# Designing an antibody Fv against a tetratricopeptide repeat protein

The target is a tetratricopeptide repeat protein from Thermogemmatispora sp.: QIGIPQIICNILYEYGFVYLEQERFELAEKAFNEMLSFIPEGGQDLIALAQYGLARVAAAKGQLNQALSLARASAKVLELVGYRYAKEVRNWLRSICQD

The starting Fv, with its heavy chain (HC) and light chain (LC) each numbered sequentially: VH: EVQLVESGGGLVQPKGSLKLSCAASGFTLSDDSMNWVRQAPGKGLEWVARIMSKLLDYVTYYADSVKDRFTISRDDSQSMLYLQMNNLKTEDTAMYYCVRGLFDYWGQGTSVTVSS VL: DIQMTQSPASLSASVGETVTITCRASGNGGFTVAWFQQKQGKSPQLLVYNVFLLEDGVPSRFSGSGSGTQYSLKINSLQPEDFGSYYCQHNKASSVTFGGGTKLEIK

Predicted structure:
């Protein structure tokens, strides 16, 4: 059911967050951007997940406006599809606005 | 500082072959996918080929116009990217750019002219 | 493959004007749309990636927008250094396509 491009998206998403945990922000950014290039047509949920990953990278690099733009775009789509990560994105977005 | 320096261009006859090189510095090449992009004189940009990073097992992709004639390759230990061009045609005449995978860094290009 | 139809092919404008360059994608362009500037005799330089994100060092007078099949690059308050050629791009792992380009000339 899952094609090769979607499997690659999932792998890149996971590595992106591993790189974030390791504070390897350049590698994280590369992983999420490469993920975007593999997303099949109609993959709005995958785009939103990549946007969340990129928002995390932008915030870590001190680029708050980009982080907010990306996280808001991500949360909007994830809430429309009822995805469990919508709450995570909203909570994270709230946390960076208080700092 | 990221630098990409192409070499190996020149004048070649149709059906001939040429190998382009790109020396990369200022970053760990194995972490990045890499591209070749070309621009014919007075024309726009045309993507030629891509080779993925080590993480993605160096998978390659080619534009239809060069498929089966061009081969992209890399040597991460030497920080080199290559483009082997075979069975060259006059429409391959262009400036060839070495480009990092997110298209954020471009070399200055090396010129290839295919003419009899 | 997603083809990018860029318009206009050429554009004359004065310093201080605002201009908009557009690209139409042959299918849903998603998020991987970028814009490049190429000054005469130089390599292209990335301006905007992922539709609306500015590359570091790019002036805020540049902005990108769009979704679906329609994407735009807007340049507010043109400066003398903004004249040159502009290209949109769609990036897919198996295929990268560029628009035909827009030559922006001083009036």
């Amino acid at each position: 059911q899952i094609g090769i491009p979607q499997i690659i998206c999932n792998i890149l998403y996971e590595y992106g967050f591993v790189y974030l945990e390791q504070e390897r922000f350049e590698l994280a950014e590369k992983a999420f951007n490469e993920m975007l290039s593999f997303i099949p047509e109609g993959g709005q949920d995958l785009i939103a997940l990549a946007q969340y990953g990129l928002a995390r990278v932008a915030a870590a690099k001190g680029q708050l406006n980009q982080a907010l733009s990306l996280a808001r775009a991500s949360a909007k789509v994830l809430e429309l599809v009822g995805y469990r990560y919508a709450k995570e994105v909203r909570n994270w977005l709230r946390s960076i606005c208080q700092d | 500082e990221v630098q990409l320096v192409e070499s190996g261009g020149g004048l070649v006859q149709p059906k001939g072959s040429l190998k382009l090189s790109c020396a990369a510095s200022g970053f760990t090449l194995s972490d990045d996918s890499m591209n070749w992009v070309r621009q014919a004189p007075g024309k726009g940009l045309e993507w030629v080929a891509r080779i993925m990073s080590k993480l993605l097992d160096y998978v390659t992709y080619y534009a239809d116009s060069v498929k089966d004639r061009f081969t992209i390759s890399r040597d991460d230990s030497q920080s080199m990217l290559y483009l082997q061009m075979n069975n060259l045609k006059t429409e391959d005449t262009a400036m060839y750019y070495c480009v990092r995978g997110l298209f954020d860094y471009w070399g200055q290009g090396t010129s290839v002219t295919v003419s009899s | 493959d997603i083809q990018m139809t860029q318009s206009p092919a050429s554009l004359s404008a004065s310093v201080g004007e605002t201009v908009t360059i557009t690209c139409r994608a042959s299918g849903n362009g998603g998020f991987t749309v970028a814009w490049f500037q190429q000054k005469q005799g130089k390599s292209p330089q990335l301006l905007v990636y992922n539709v609306f994100l500015l590359e570091d060092g790019v002036p805020s007078r540049f902005s990108g927008s769009g979704s679906g099949t329609q994407y735009s690059l807007k340049i507010n308050s043109l400066q003398p250094e903004d004249f040159g050629s502009y290209y949109c791009q769609h990036n897919k792992a198996s295929s990268v396509t560029f628009g035909g380009g827009t030559k922006l000339e001083i009036k």

All structures and binding effects described here are computed predictions, not measurements.

## The CDR-H2 loop

Q: What does HC D57S do to the starting design?

A: It is predicted to strengthen binding. Neither the aspartate nor the serine keeps a steady contact with the target, so contacts do not explain the gain, though shedding a negative charge may help near an acidic protein. This variant becomes the parent, the design on which further mutations are made.

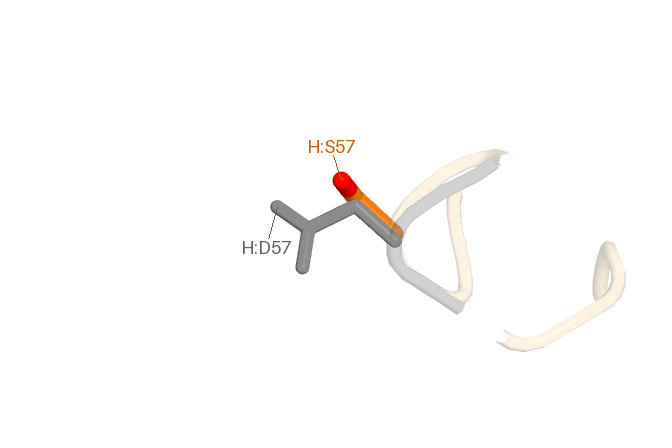
HC D57S, with the old side chain in gray and the new one in orange; target residues, blue in close-ups, are too distant to appear here. Dashes in these pictures mark polar contacts in a single prediction; a bond that most other predictions lack is treated as absent in the text.

## The light chain around target L36 and L70

Q: How does LC T32N, in CDR-L1, compare with the parent?

A: It underperforms in silico. Threonine rests against target L36, whereas asparagine hydrogen-bonds to that residue's backbone. The new bond probably fails to repay the lost packing and the cost of pulling water off an amide. The threonine stays.

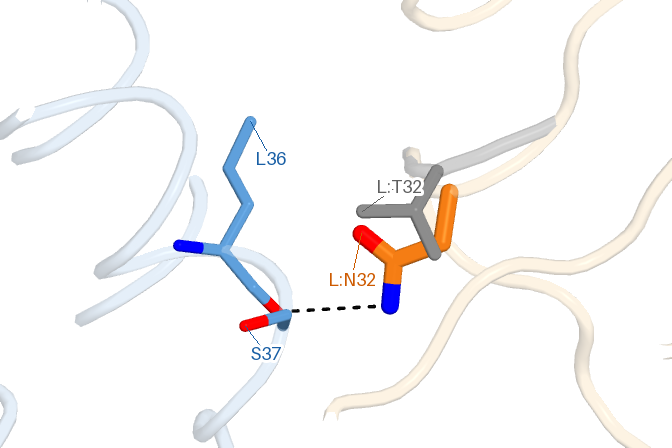
LC T32N beside target L36 and S37.

Q: What about changing a stretch of that loop, with LC F31W + LC T32N + LC V33L?

A: This variant is predicted to bind far worse and is dropped. LC F31 sits against target L36, I47, Q51 and L70, and tryptophan keeps those partners while adding target L54. LC N32 touches target L36 and bonds to its backbone, and LC position 33 has no steady contact either way. Nearby, LC F52 loses target L70, perhaps displaced by the larger ring. The drop exceeds that of LC T32N alone, but the extra cost cannot be assigned to either added mutation.

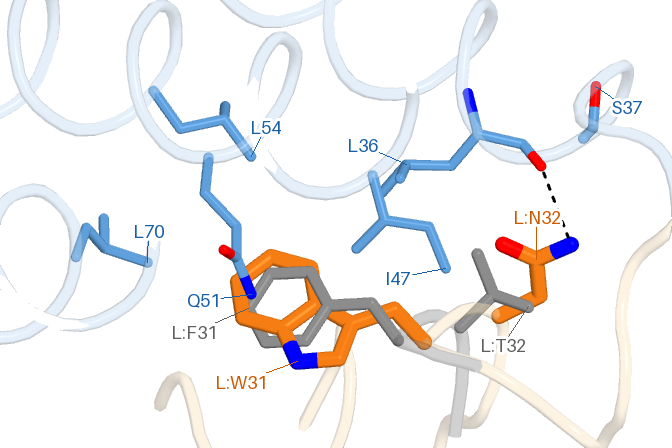
LC F31W + LC T32N among target L36, S37, I47, Q51, L54 and L70.

Q: What happens when LC F52W enlarges a ring in CDR-L2?

A: The mutation is predicted to be beneficial and is carried forward. Phenylalanine lies against target L70, and tryptophan holds that contact while extending to target S69. Its broader face probably covers more of this helix and shields the leucine from water.

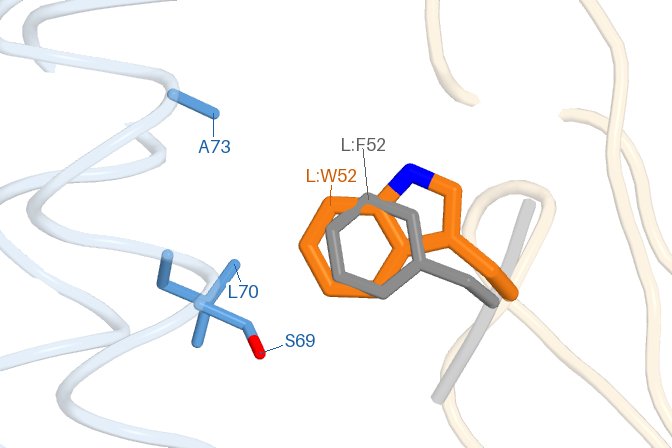
LC F52W next to target S69, L70 and A73.

## The heavy chain around target K30, E34 and F38

Q: How does HC D31L, in CDR-H1, fare?

A: It is predicted to weaken binding, so the parent stands. Both side chains touch target L27, and leucine finds no new partner. A hydrophobic pairing looks reasonable, but target K30 is close by, and an acid may suit that positively charged neighborhood better.

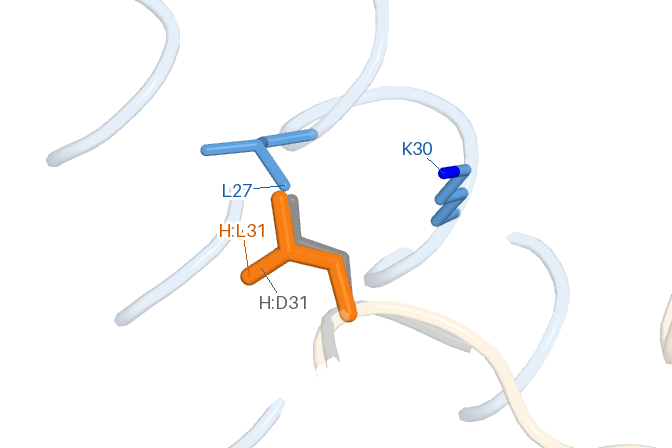
HC D31L near target L27 and K30.

Q: Further along the same loop, what is the effect of HC S33R?

A: The prediction is that it is deleterious, and serine is retained. Serine hydrogen-bonds to target E34. Arginine leans on that glutamate without forming a salt bridge and bonds to target S37 instead, while HC L56 loses touch with target L12. The long side chain may simply crowd a spot that fits a short one.

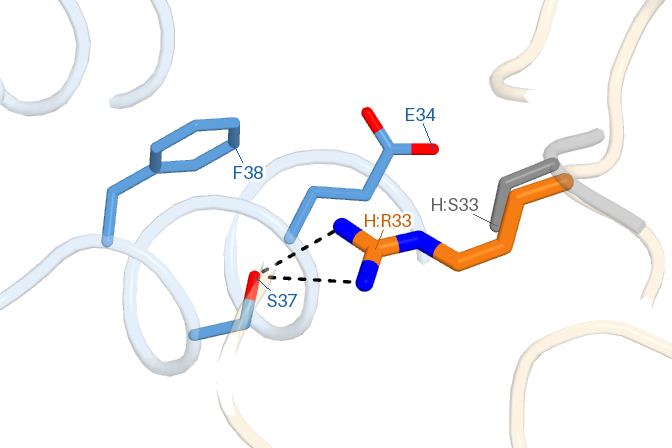
HC S33R with target E34, S37 and F38.

Q: What comes of introducing acids in both chains, with HC L56D + LC G27D + LC Y49E?

A: The combination is predicted to be severely damaging and is discarded. In the parent, HC L56 nestles against target L12 and F38, LC G27 grazes target E41, and the framework residue LC Y49 brushes target E29 and Q66. The variant cannot be placed reliably on the target, so its contacts are unknown. Charging a hydrophobic contact and putting acids near glutamates are both plausible costs, which this trial cannot separate.

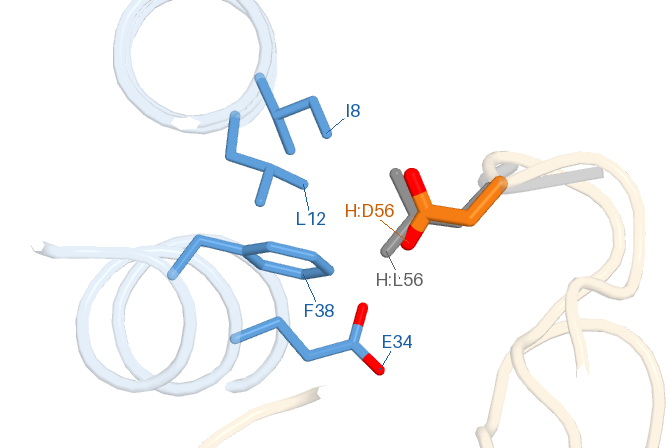
HC L56D, laid onto the parent's pose, with target I8, L12, E34 and F38.

Q: How does the design respond to HC D31E + HC L102Q + LC E55A?

A: It outperforms the parent in silico and takes its place. HC E31 still touches target L27 and adds a salt bridge to target K30, probably thanks to glutamate's longer reach. In CDR-H3, glutamine lies against target N33 as leucine did, giving a polar residue a polar neighbor. LC position 55 has no steady contact before or after. HC M52 and HC L56 also gain contact with target E34. The salt bridge is an appealing explanation, but none of these mutations is tested alone.

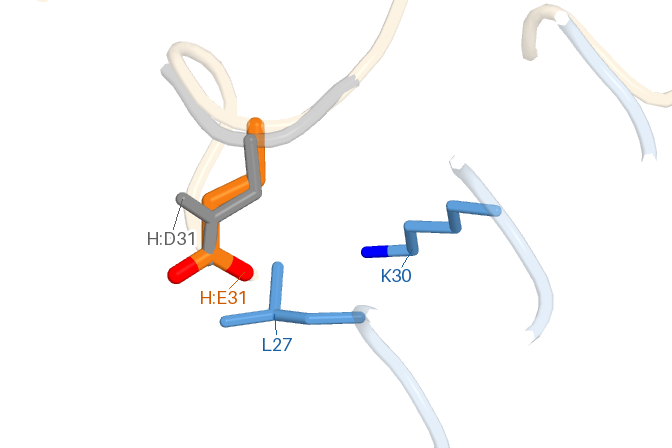
HC D31E alongside target L27 and K30.

## The patch around target I47 and Q51

Q: Does adding a hydroxyl through LC F31Y make a difference?

A: Yes, the variant is predicted to bind worse and is set aside. Phenylalanine touches target L36, I47, Q51 and L70, of which tyrosine keeps only I47. This largely nonpolar patch seems to accommodate the plain ring better. Elsewhere, HC M52 and HC L56 lose target E34, and LC N28 loses its backbone hydrogen bond to target E41. A new salt bridge from HC E31 to target R24 and a hydrogen bond from LC W52 to target S69 apparently do not compensate.

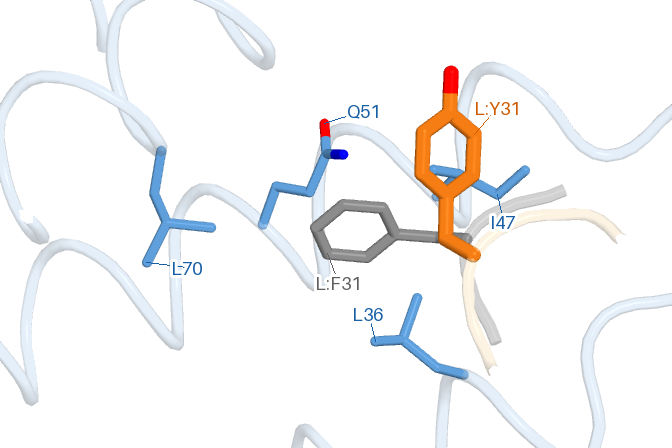
LC F31Y amid target L36, I47, Q51 and L70.

Q: Where does HC L55E + LC F31W + LC W52I lead?

A: It is predicted to weaken binding sharply, and nothing is kept. HC E55 preserves leucine's contact with target Y15 and adds a hydrogen bond to target Y19. However, LC W31 retains only target I47 and Q51, and LC I52 only target S69, so neither covers target L70. The CDR-H2 packing against target E34 and the LC N28 bond to target E41 also disappear. Lost hydrophobic packing is a likely cause, though no single mutation can be blamed.

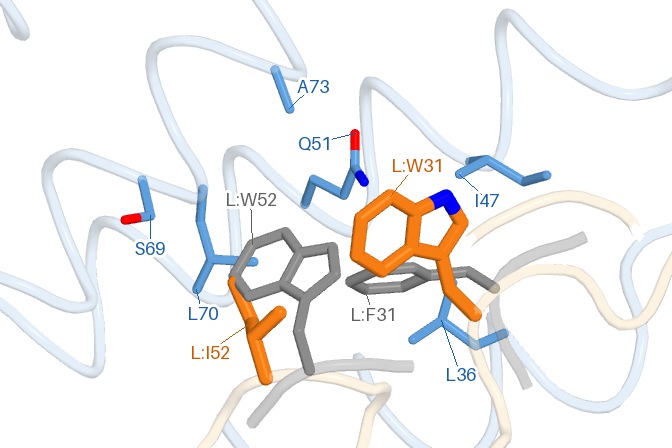
LC F31W + LC W52I with target L36, I47, Q51, S69, L70 and A73.

## The loops along target S37, F38 and E41

Q: What does LC N91D do in CDR-L3?

A: It underperforms in silico, leaving the parent in place. Both residues only skim target S37, and HC L56 slips away from target E34. The contacts explain little here, but since the shape hardly changes, the added charge may be responsible.

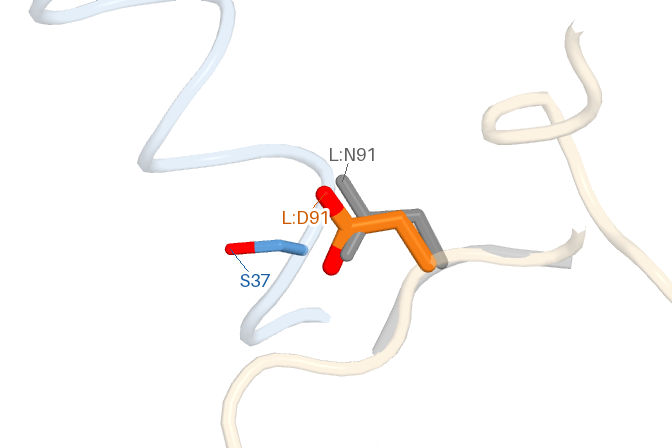
LC N91D next to target S37.

Q: Back in CDR-L1, how does LC T32D turn out?

A: It is predicted to be deleterious and is not adopted. Threonine's packing against target L36 gives way to glancing contact with target L36 and S37. LC K92 gains backbone partners for hydrogen bonds in target L36 and I39 and touches target S37, but CDR-H2 loses target E34 and LC N28 loses its bond to target E41. As with asparagine, new polar bonds seem a poor trade for the original fit.

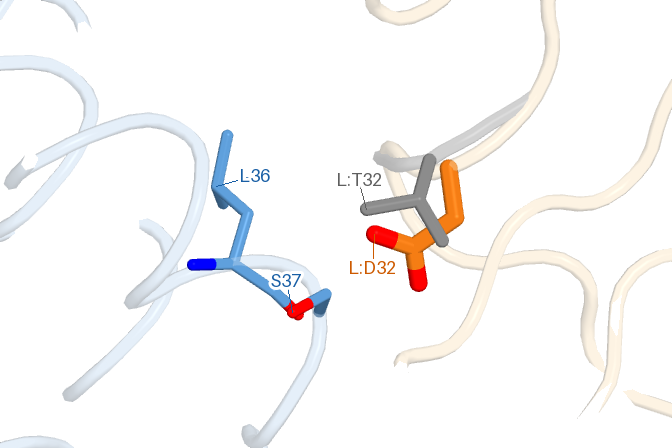
LC T32D near target L36 and S37.

Q: What if LC G27Y puts a ring in place of glycine?

A: The mutation is predicted to be neutral, so the parent is unchanged. Tyrosine settles against target E41, which glycine scarcely reaches, while LC N28 gives up both its packing and its backbone hydrogen bond there. The gain and loss may cancel.

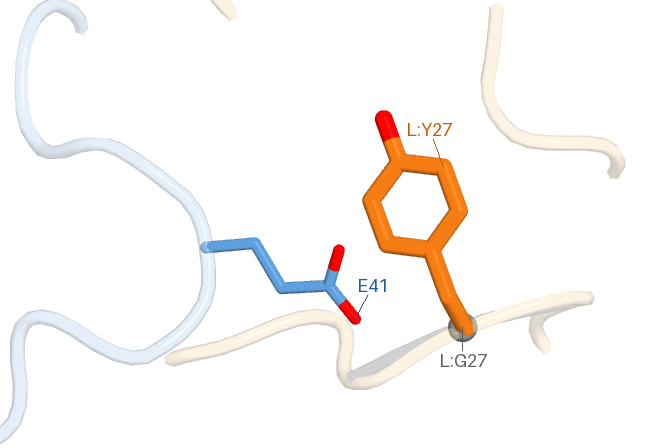
LC G27Y beside target E41.

Q: How does a hydrophobic replacement, LC T32L, compare?

A: This variant is predicted to bind worse, and threonine stays again. Leucine keeps target L36 and adds target S37, and HC E31 gains a salt bridge to target R24. Yet the CDR-H2 contacts with target E34 and the LC N28 bond to target E41 are lost. With an amide, an acid and a larger hydrophobe all falling short, threonine's compact, branched shape may be what matters.

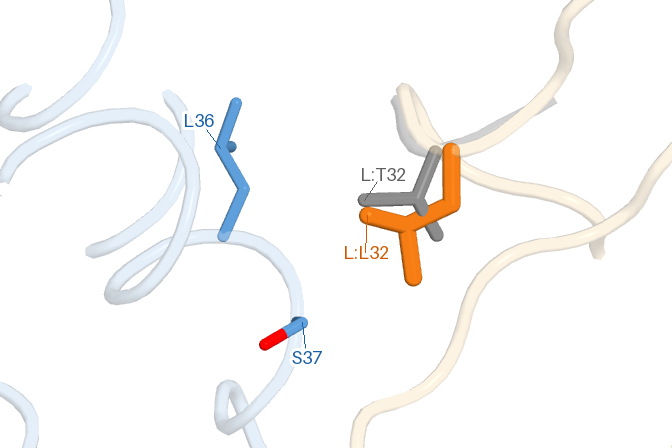
LC T32L against target L36 and S37.

Q: What is the result of HC M52I + HC L56Y + LC G27S?

A: It underperforms by a wide margin in silico and is rejected. HC M52 lies against target E34 and F38, whereas isoleucine only grazes F38. HC Y56 keeps target L12 and reaches target I8, but abandons target E34 and F38. LC S27, like glycine, hardly meets target E41, and LC N28 stops packing there. Uncovering target F38 is a plausible cause, although the mutations are not tested separately.

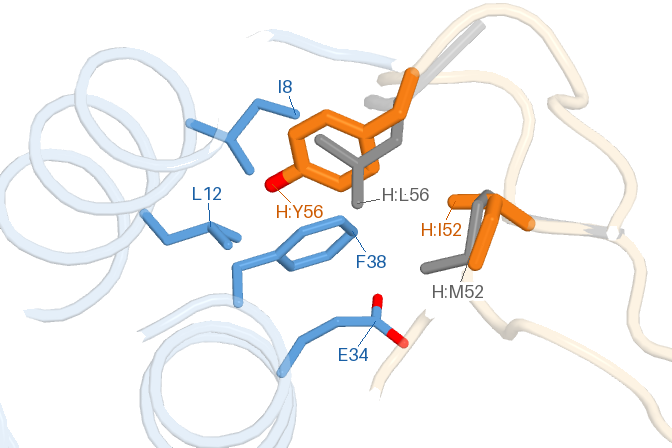
HC M52I + HC L56Y with target I8, L12, E34 and F38.

## The whole interface

The best design carries HC D31E + HC D57S + HC L102Q + LC F52W + LC E55A. It is predicted to bind far better than the starting Fv, and its interface is modelled with confidence.

Its sequence: VH: EVQLVESGGGLVQPKGSLKLSCAASGFTLSEDSMNWVRQAPGKGLEWVARIMSKLLSYVTYYADSVKDRFTISRDDSQSMLYLQMNNLKTEDTAMYYCVRGQFDYWGQGTSVTVSS VL: DIQMTQSPASLSASVGETVTITCRASGNGGFTVAWFQQKQGKSPQLLVYNVWLLADGVPSRFSGSGSGTQYSLKINSLQPEDFGSYYCQHNKASSVTFGGGTKLEIK

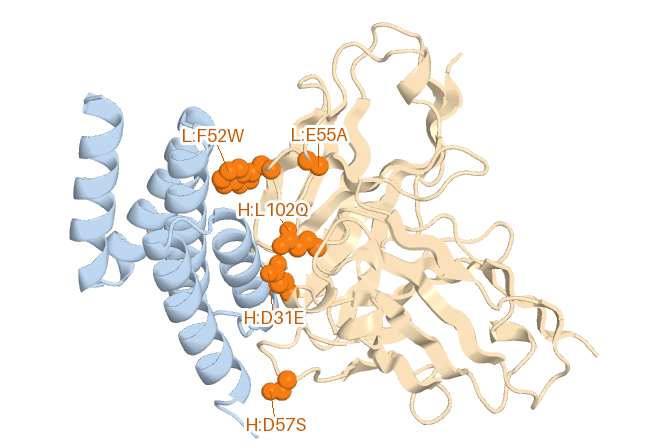
The final complex, with the target in pale blue, the binder in pale orange and the side chains that differ from the start as orange spheres.

The predictions favor well-fitted hydrophobic side chains on two patches. On the light chain, LC F31 meets target L36, I47, Q51 and L70, flanked by a compact LC T32, a broad LC W52 and an aliphatic LC L53. On the heavy chain, HC M52, L55 and L56 together cover target L12, Y15, E34 and F38.

Around these patches they favor polar partners: acids at HC positions 31 and 32 for target K30, a small hydrogen-bonding HC S33 for target E34, and the amides HC Q102 and LC N50 for target N33. Backbone hydrogen bonds link LC A93 to target S37 and LC N28 to target E41. Away from direct contact, serine is preferred to aspartate at HC position 57.

The predictions disfavor tyrosine at LC position 31, every tested replacement of LC T32, leucine at HC position 31, arginine at HC position 33 and aspartate at LC position 91. Combinations that include LC F31W or replace HC L56 fare especially poorly. Against this target, a new contact is most promising when the existing packing survives alongside it.